# A nanobody against a DUF5666 domain-containing protein

The target is a DUF5666 domain-containing protein from Flavobacteriaceae, possibly a single domain of it. Every structure and binding effect described here is computed, not measured.

Target sequence: MKLLATISSFIFLFANTCNSPEGQSNQLQLTGTLEATGITSYQYGSHTLTTEDTFYALRSEKIDLSKFEGKTVSVEGEKVEGYPVDGGPDYIEVNNIKEKE

Starting nanobody: QVQLVESGGGVVQAGGSLRLSCAASGSGFRILQWAWYRQAPGNVRRLVAAIMVGNSRTNYEDSVRGRFTISRDNAENTVSLQMNSLKPEDTAIYYCNVRAVNKIRIRLVESWGQGTQVTVSS

This is the structural model for those sequences.
């Protein structure tokens, strides 16, 4: 005979909100060799970026990519919606580019 | 340039199977992607299946998914298309395609085979 008092402490931490990062862009960072698009069966992109494993079609509304032809570059950009089509590559809108030495 | 030779086409009854093969020859190139395209009479040429060499990622046309399998043989420098559960709608000329880089100048080059006929009779 003797009753032991049990302390039930239920601690709910109510996280009222989880702040998501805002303005997070869906940027891709890619490195490879840039060339003008050759004769291909797919019909998009002014240039190609060729990496060790794959290749991409490129365009840029802001940047003259022709200045980087034949060079190894680092690009930042986003996938263009509605692609790939016609069995072509992923299509990237380039918004930043720099030559790698 | 990469030269491509297809084989394995022919006539088969609906529900049957065929295996297409494509061999690449030439020097000075590194293949990045293999693909099979097809062209039925009166239609444009369309992708059937593709495989990326670097990561083995595949892509299939919806109408062939689950019936066709693209694969490559590392030792033989070949790509194959296993076509099962064939339908009359699969009747077409099948073309092998590669996209490769020239090892001297890193420029993408596309090459096509001459095509092989597949005919599926009902």
């Amino acid at each position: 005979m003797k009753l032991l008092a049990t302390i039930s402490s239920f601690i709910f931490l109510f996280a009222n909100t989880c702040n998501s990062p805002e303005g997070q862009s869906n940027q891709l960072q890619l490195t490879g060799t840039l060339e003008a698009t050759g004769i291909t069966s797919y019909q998009y992109g002014s240039h190609t970026l060729t990496t060790e494993d794959t290749f991409y079609a490129l365009r840029s509304e802001k940047i003259d990519l022709s200045k980087f032809e034949g060079k190894t570059v680092s690009v930042e950009g986003e996938k263009v919606e509605g692609y790939p089509v016609d069995g072509g590559p992923d299509y990237i809108e380039v918004n930043n580019i720099k030559e790698k030495e | 340039q990469v030269q491509l030779v297809e084989s394995g086409g022919g006539v088969v009854q609906a529900g049957g199977s065929l295996r297409l093969s494509c061999a690449a020859s030439g020097s000075g190139f590194r293949i990045l992607q293999w693909a099979w395209y097809r062209q039925a009479p009166g239609n444009v040429r369309r992708l059937v299946a593709a495989i990326m060499v670097g990561n083995s990622r595949t892509n299939y046309e919806d109408s062939v998914r689950g019936r066709f399998t693209i694969s490559r043989d590392n030792a033989e420098n070949t790509v194959s298309l296993q076509m099962n559960s064939l339908k009359p709608e699969d009747t077409a000329i099948y073309y092998c395609n590669v996209r490769a880089v020239n090892k001297i100048r890193i420029r993408l080059v596309e090459s096509w085979g001459q095509g092989t006929q597949v005919t599926v009779s009902s």

Numbering is sequential along each chain and follows no antibody scheme.

The starting binder gathers Leu32, Gln33, Met52, Arg99 and Leu108 around target Phe55. Its CDR3 also reaches target Thr33, Glu35, Thr50 and the loop from Thr40 to Tyr42. Framework residues Tyr37 and Leu47 meet another target loop at Asp86 and Gly87.

## 1. N102R

Binder Asn102, in CDR3, has no steady contact with the target. The binder with N102R is predicted to bind more avidly than the starting design.

Arg102 finds no lasting partner either, and CDR3 loses some packing on target Thr50 and Glu35, so the contacts do not explain the gain. This variant becomes the running best.

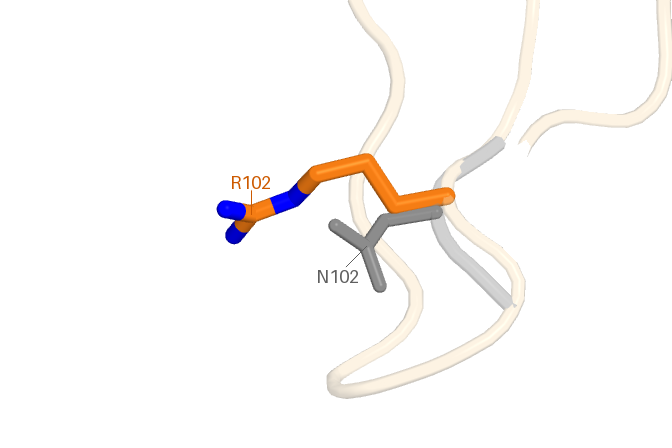
N102R, with the old side chain gray and the new one orange; target residues, blue in other close-ups, are too distant to draw. Throughout, dashed lines are the polar contacts of just the one model drawn; the text counts only contacts that most of the models share.

## 2. L32H

Binder Leu32, in CDR1, rests against target Phe55. Variant L32H behaves in the model as a compromised binder.

His32 keeps that contact, touches target Asp53 and Thr54, and hydrogen-bonds to the Thr51 backbone. The added contacts may not compensate for losing leucine's nonpolar fit.

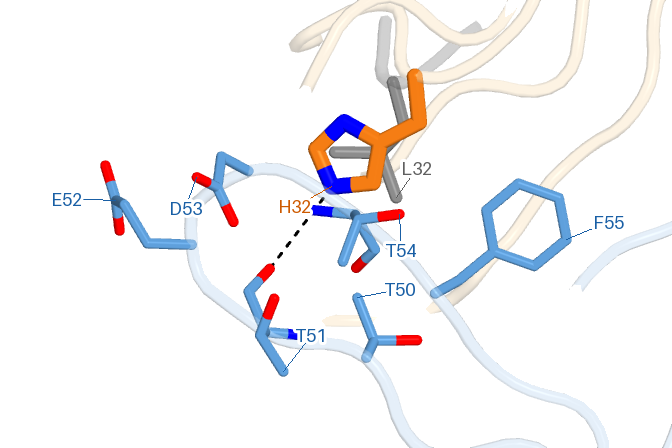
L32H beside target residues Thr50 through Phe55.

## 3. M52N, G54K and E110V

In CDR2, Met52 lies against target Thr54 and Phe55, and Gly54 grazes target Asp53. CDR3's Glu110 touches target Thr40 and hydrogen-bonds to Ser41. Predicted call on the three changes together: reduced binding.

Lys54 forms a salt bridge with target Asp53, but Asn52 only brushes the surface and Val110 disengages. The pose shifts, breaking framework contacts with target Asp86 and Gly87. These losses probably outweigh the bridge, though no single change can be blamed.

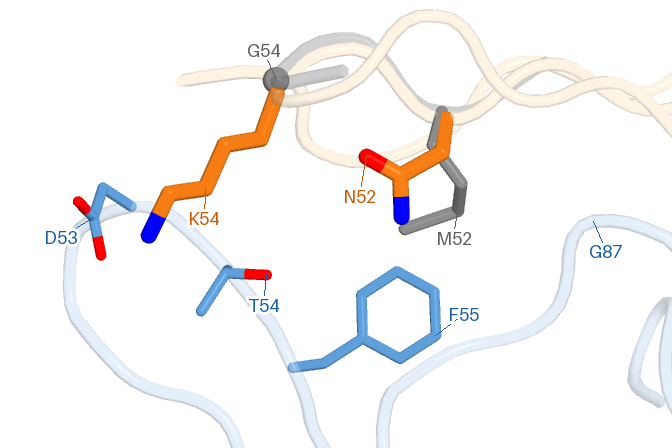
M52N and G54K near target Asp53, Thr54, Phe55 and Gly87, with the old binder laid onto the new pose.

## 4. L32K

Lysine replaces binder Leu32, which sits on target Phe55. Judged against the running best, the variant's predicted hold is looser.

Lys32 touches target Thr54 and Phe55, but the binder adopts a different pose. A charged group may be poorly accommodated beside this aromatic ring.

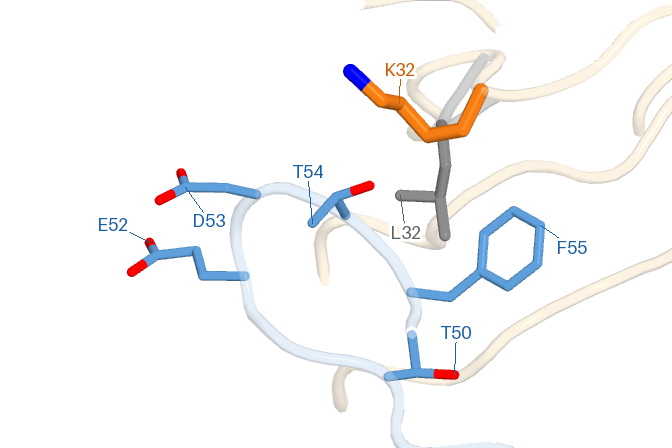
L32K near target Asp53, Thr54 and Phe55.

## 5. L32Y

Tyrosine takes the place of binder Leu32 beside target Phe55. The binder with L32Y is expected to bind far less avidly than the running best.

No reliable pose emerges, so its contacts are unknown. The ring may be too bulky for the space leucine fills.

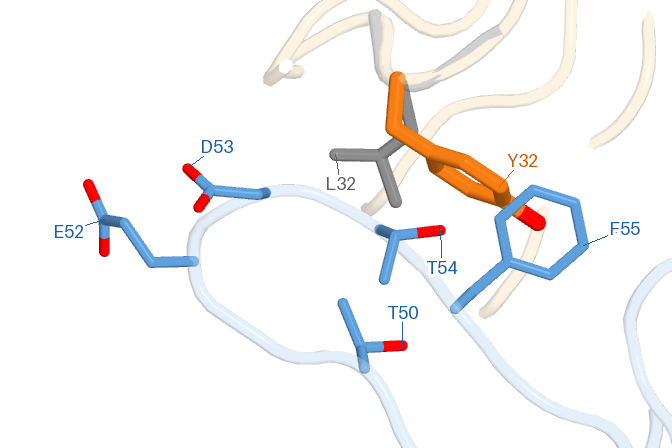
L32Y laid onto the earlier design's pose, near target Asp53, Thr54 and Phe55.

## 6. R30K, Q33R and G54K

In CDR1, Arg30 hydrogen-bonds to the backbone of target Glu52, and Gln33 touches target Phe55. CDR2's Gly54 just reaches target Asp53. The combined variant is modelled as an improved binder, and all three changes carry forward.

In a shifted pose, Lys30 leans on target Asp53 while Lys54 forms a salt bridge with it. Arg33 stays on target Phe55 and adds a hydrogen bond to the Gly87 backbone. Pairing an acid and a backbone carbonyl with basic side chains plausibly helps. Credit cannot be divided, however, and G54K also appears in the weaker-ranked variant 3.

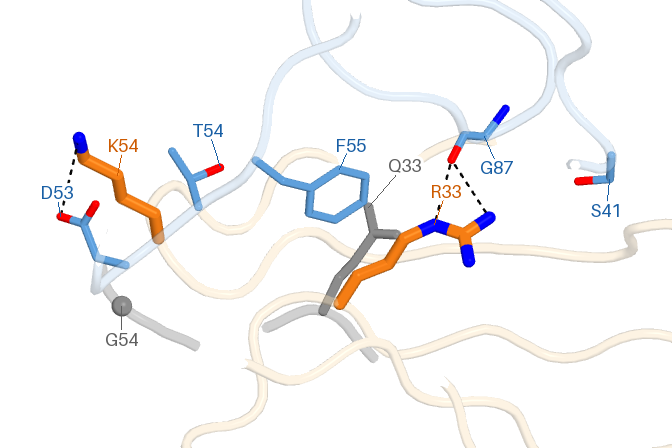
Q33R and G54K with target Ser41, Asp53, Thr54, Phe55 and Gly87.

## 7. R99Q

CDR3's Arg99 now hydrogen-bonds to target Tyr42 and lies against Phe55. The computed call is that R99Q reduces binding.

Gln99 retains the Phe55 contact but loses the hydrogen bond, and binder Asn59 loses its bond to target Gly87. Contacts gained elsewhere apparently do not make up for arginine's longer reach.

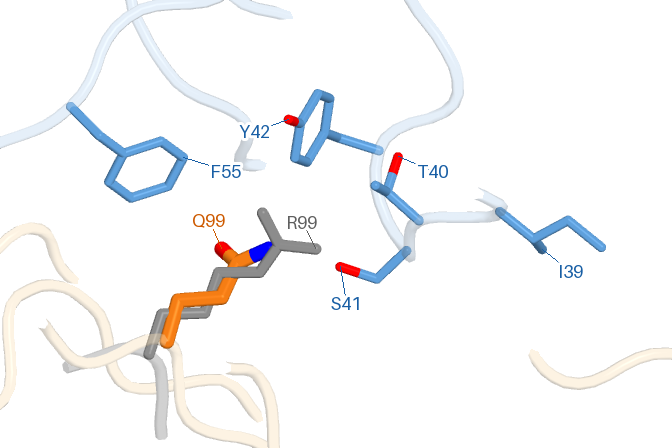
R99Q with target Ile39 through Tyr42, and Phe55.

## 8. I106V

CDR3's Ile106 makes a backbone hydrogen bond to target Thr33 and touches Thr50, Thr51 and Glu52. Against the running best, the I106V variant's predicted hold is about equally firm, and isoleucine stays.

Val106 keeps everything except target Glu52, which binder Val101 picks up. The extra methyl group seems dispensable.

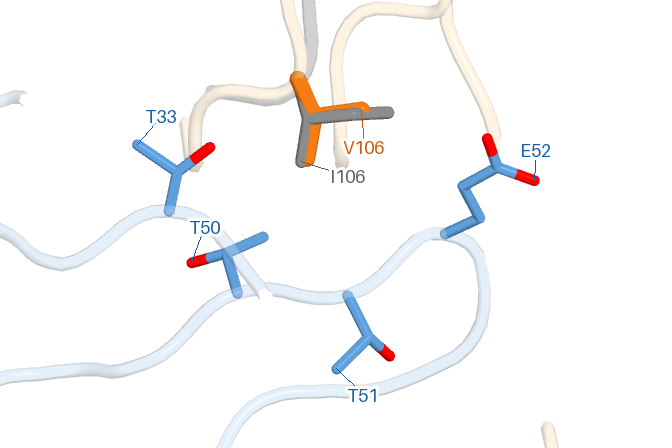
I106V with target Thr33, Thr50, Thr51 and Glu52.

## 9. L108K

CDR3's Leu108 nestles against target Thr50 and Phe55. With L108K, the binder is predicted to bind far less avidly than the running best.

The variant cannot be placed with confidence. Burying a charge where leucine makes nonpolar contacts is a likely cost.

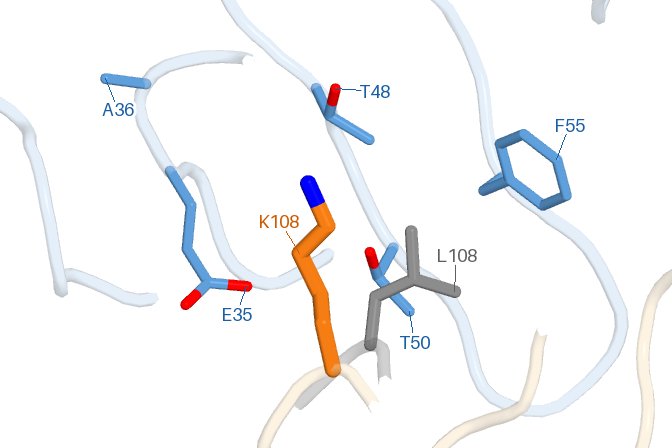
L108K laid onto the earlier design's pose, near target Glu35, Thr48, Thr50 and Phe55.

## 10. M52K, R105Y and L108R

Binder Met52 touches target Phe55, binder Leu108 touches target Thr50 and Phe55, and CDR3's Arg105 has no steady partner. The variant behaves computationally as a severely compromised binder.

No dependable pose results. Placing two more positive charges near target Phe55 may be responsible, consistent with L108K, but the changes are not separated.

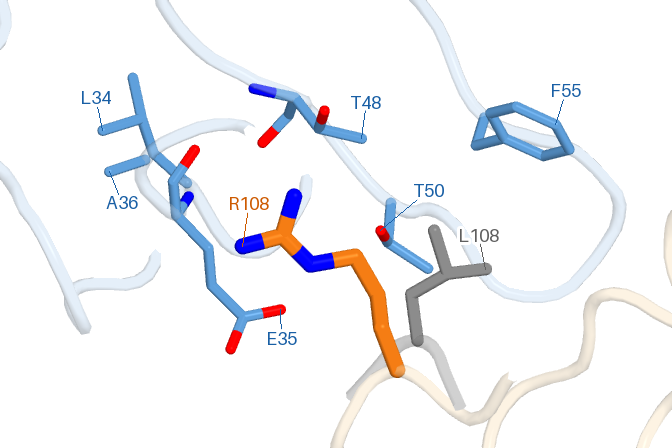
L108R laid onto the earlier design's pose, near target Glu35, Thr48, Thr50 and Phe55.

## 11. L32F

Binder Leu32 now spans target Asp53, Thr54 and Phe55. Predicted call on L32F: weaker binding.

Phe32 touches the same residues, but the pose moves. Binder Arg33 leaves target Phe55, and binder Tyr37 leaves target Ser41. Being hydrophobic is apparently not enough here, and leucine's size and shape probably matter too.

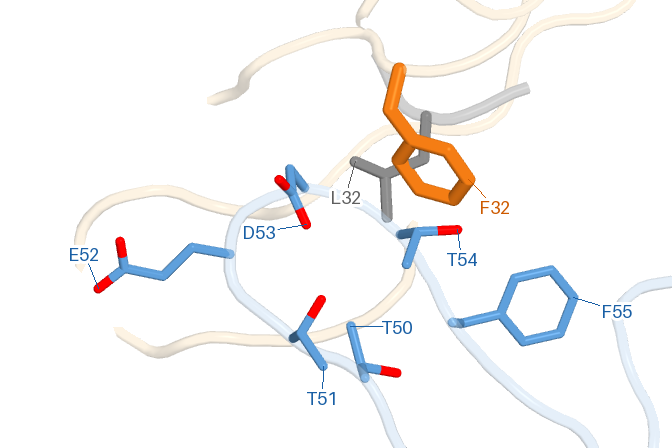
L32F beside target residues Thr50 through Phe55.

## 12. R57S

CDR2's Arg57 rests on target Pro84 and forms a salt bridge with Asp90. Compared with the running best, the R57S variant's modelled hold is far looser.

Ser57 keeps neither contact. It lacks the charge to pair with the acid and is probably too short to reach the proline.

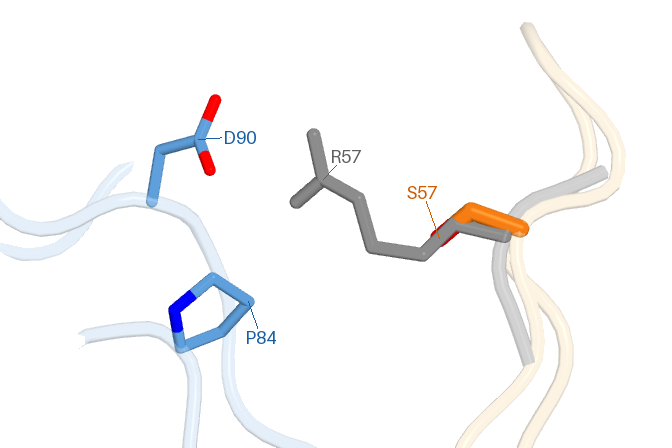
R57S with target Pro84 and Asp90.

## 13. R57L, N59S and V101Y

Binder Arg57 engages target Pro84 and Asp90, its CDR2 neighbour Asn59 hydrogen-bonds to the target Gly87 backbone, and CDR3's Val101 touches target Thr50. The binder with all three changes is expected to bind much less avidly than the running best.

Its placement is uncertain. Leucine cannot supply the salt bridge, but a shortened side chain at binder position 59 or crowding at 101 could also contribute.

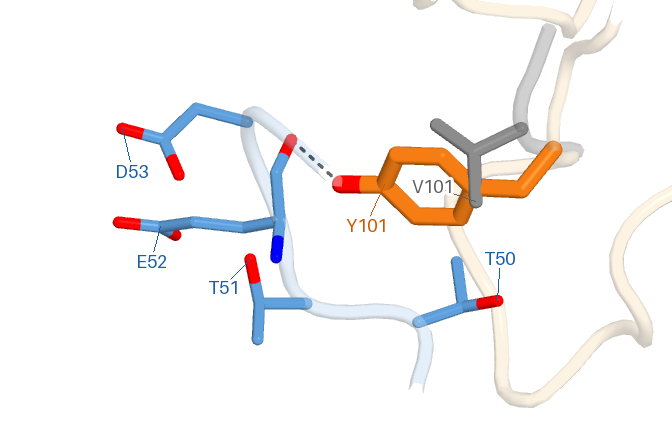
V101Y with target residues Thr50 through Asp53.

## 14. R105D

Binder Arg105 makes no persistent contact with the target. Variant R105D is modelled as an improved binder and becomes the running best.

Asp105 only skims target Thr33. Nearby, however, binder Arg107 settles against target Glu35, and binder Leu108 gains a backbone hydrogen bond to it. Reversing a charge in this strongly basic loop may help it lie along the target strand.

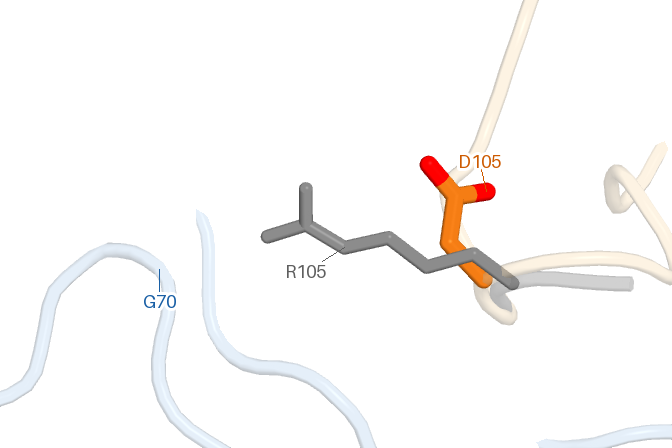
R105D with target Gly70.

## 15. R57N

Binder Arg57 still touches target Pro84 and pairs with Asp90. The predicted call is that R57N reduces binding.

Asn57 has no stable contact. As with serine, a short neutral side chain seems unable to replace arginine's length and charge.

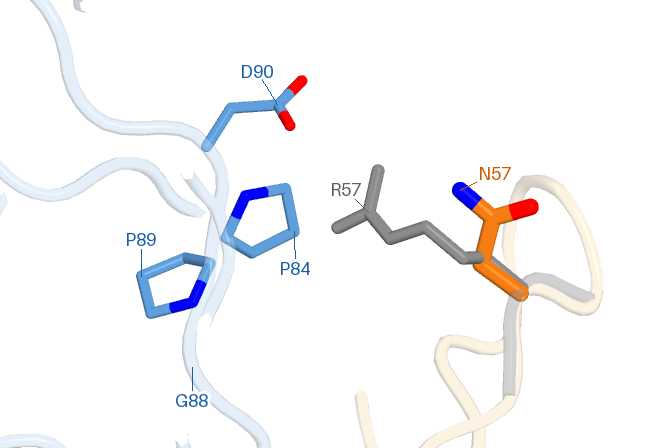
R57N with target Pro84, Gly88, Pro89 and Asp90.

## 16. R33S

Binder Arg33 lies on target Phe55 and hydrogen-bonds to the Gly87 backbone. Judged against the running best, the R33S variant's computed hold is looser.

Ser33 still touches the ring, but both it and binder Asn59 lack the bond to target Gly87. Arginine likely helps secure that loop.

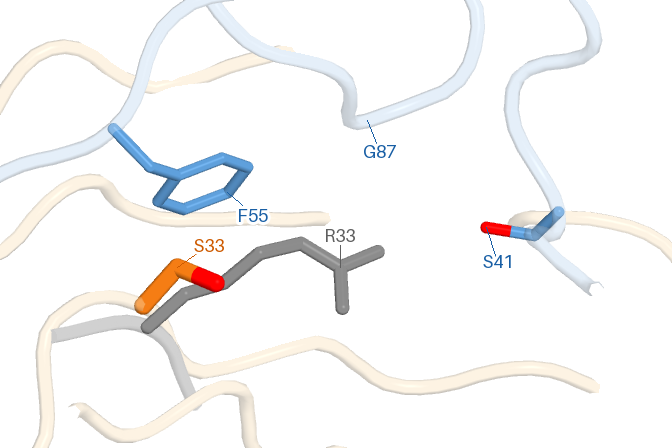
R33S with target Ser41, Phe55 and Gly87.

## 17. R99P, K103R and D105N

In CDR3, Arg99 contacts target Tyr42 and Phe55, Lys103 has no steady partner, and Asp105 grazes target Thr33. The binder with these changes is predicted to bind far less avidly than the running best.

Pro99 touches target Phe55 without bonding to Tyr42, and neither Arg103 nor Asn105 engages the target. Proline may distort the loop, and losing the negative charge may also matter, but the effects are not isolated.

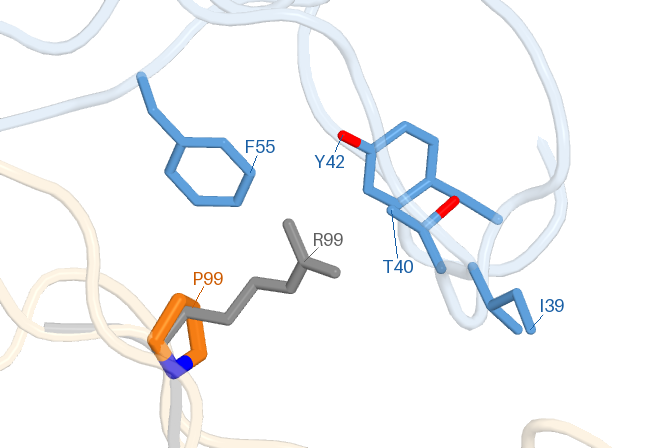
R99P with target Ile39, Thr40, Tyr42 and Phe55.

## The final design

The overall best is variant 14, carrying R30K, Q33R, G54K, N102R and R105D. Its predicted binding is far better than the starting design's.

Final sequence: QVQLVESGGGVVQAGGSLRLSCAASGSGFKILRWAWYRQAPGNVRRLVAAIMVKNSRTNYEDSVRGRFTISRDNAENTVSLQMNSLKPEDTAIYYCNVRAVRKIDIRLVESWGQGTQVTVSS

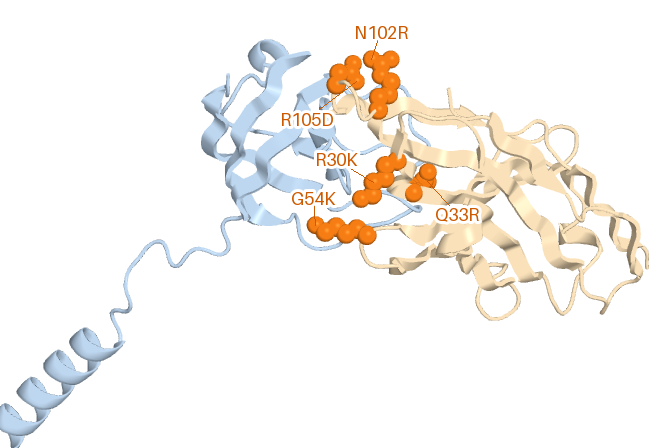
The final complex, with the target pale blue, the binder pale orange and side chains that differ from the start as orange spheres.

## What this target wants

The predictions favor nonpolar packing around target Phe55 and Thr50, particularly from leucines at binder positions 32 and 108. Binder Met52 and Val101 join this patch, though neither is tested alone.

Around that center, they favor long basic side chains with specific partners: Arg57 for target Pro84 and Asp90, Arg33 for the target Gly87 backbone, and Arg99 for target Tyr42. Binder Lys54 pairs with target Asp53, although its separate value is unknown.

CDR3 makes backbone hydrogen bonds to target Thr33 and Glu35, and accepts isoleucine or valine at position 106. Binder Arg102 and Asp105 are favored despite little or no direct contact.

The predictions argue against rings or lysine at binder position 32, positive charge at 108, and shorter replacements for the arginines at 33, 57 and 99.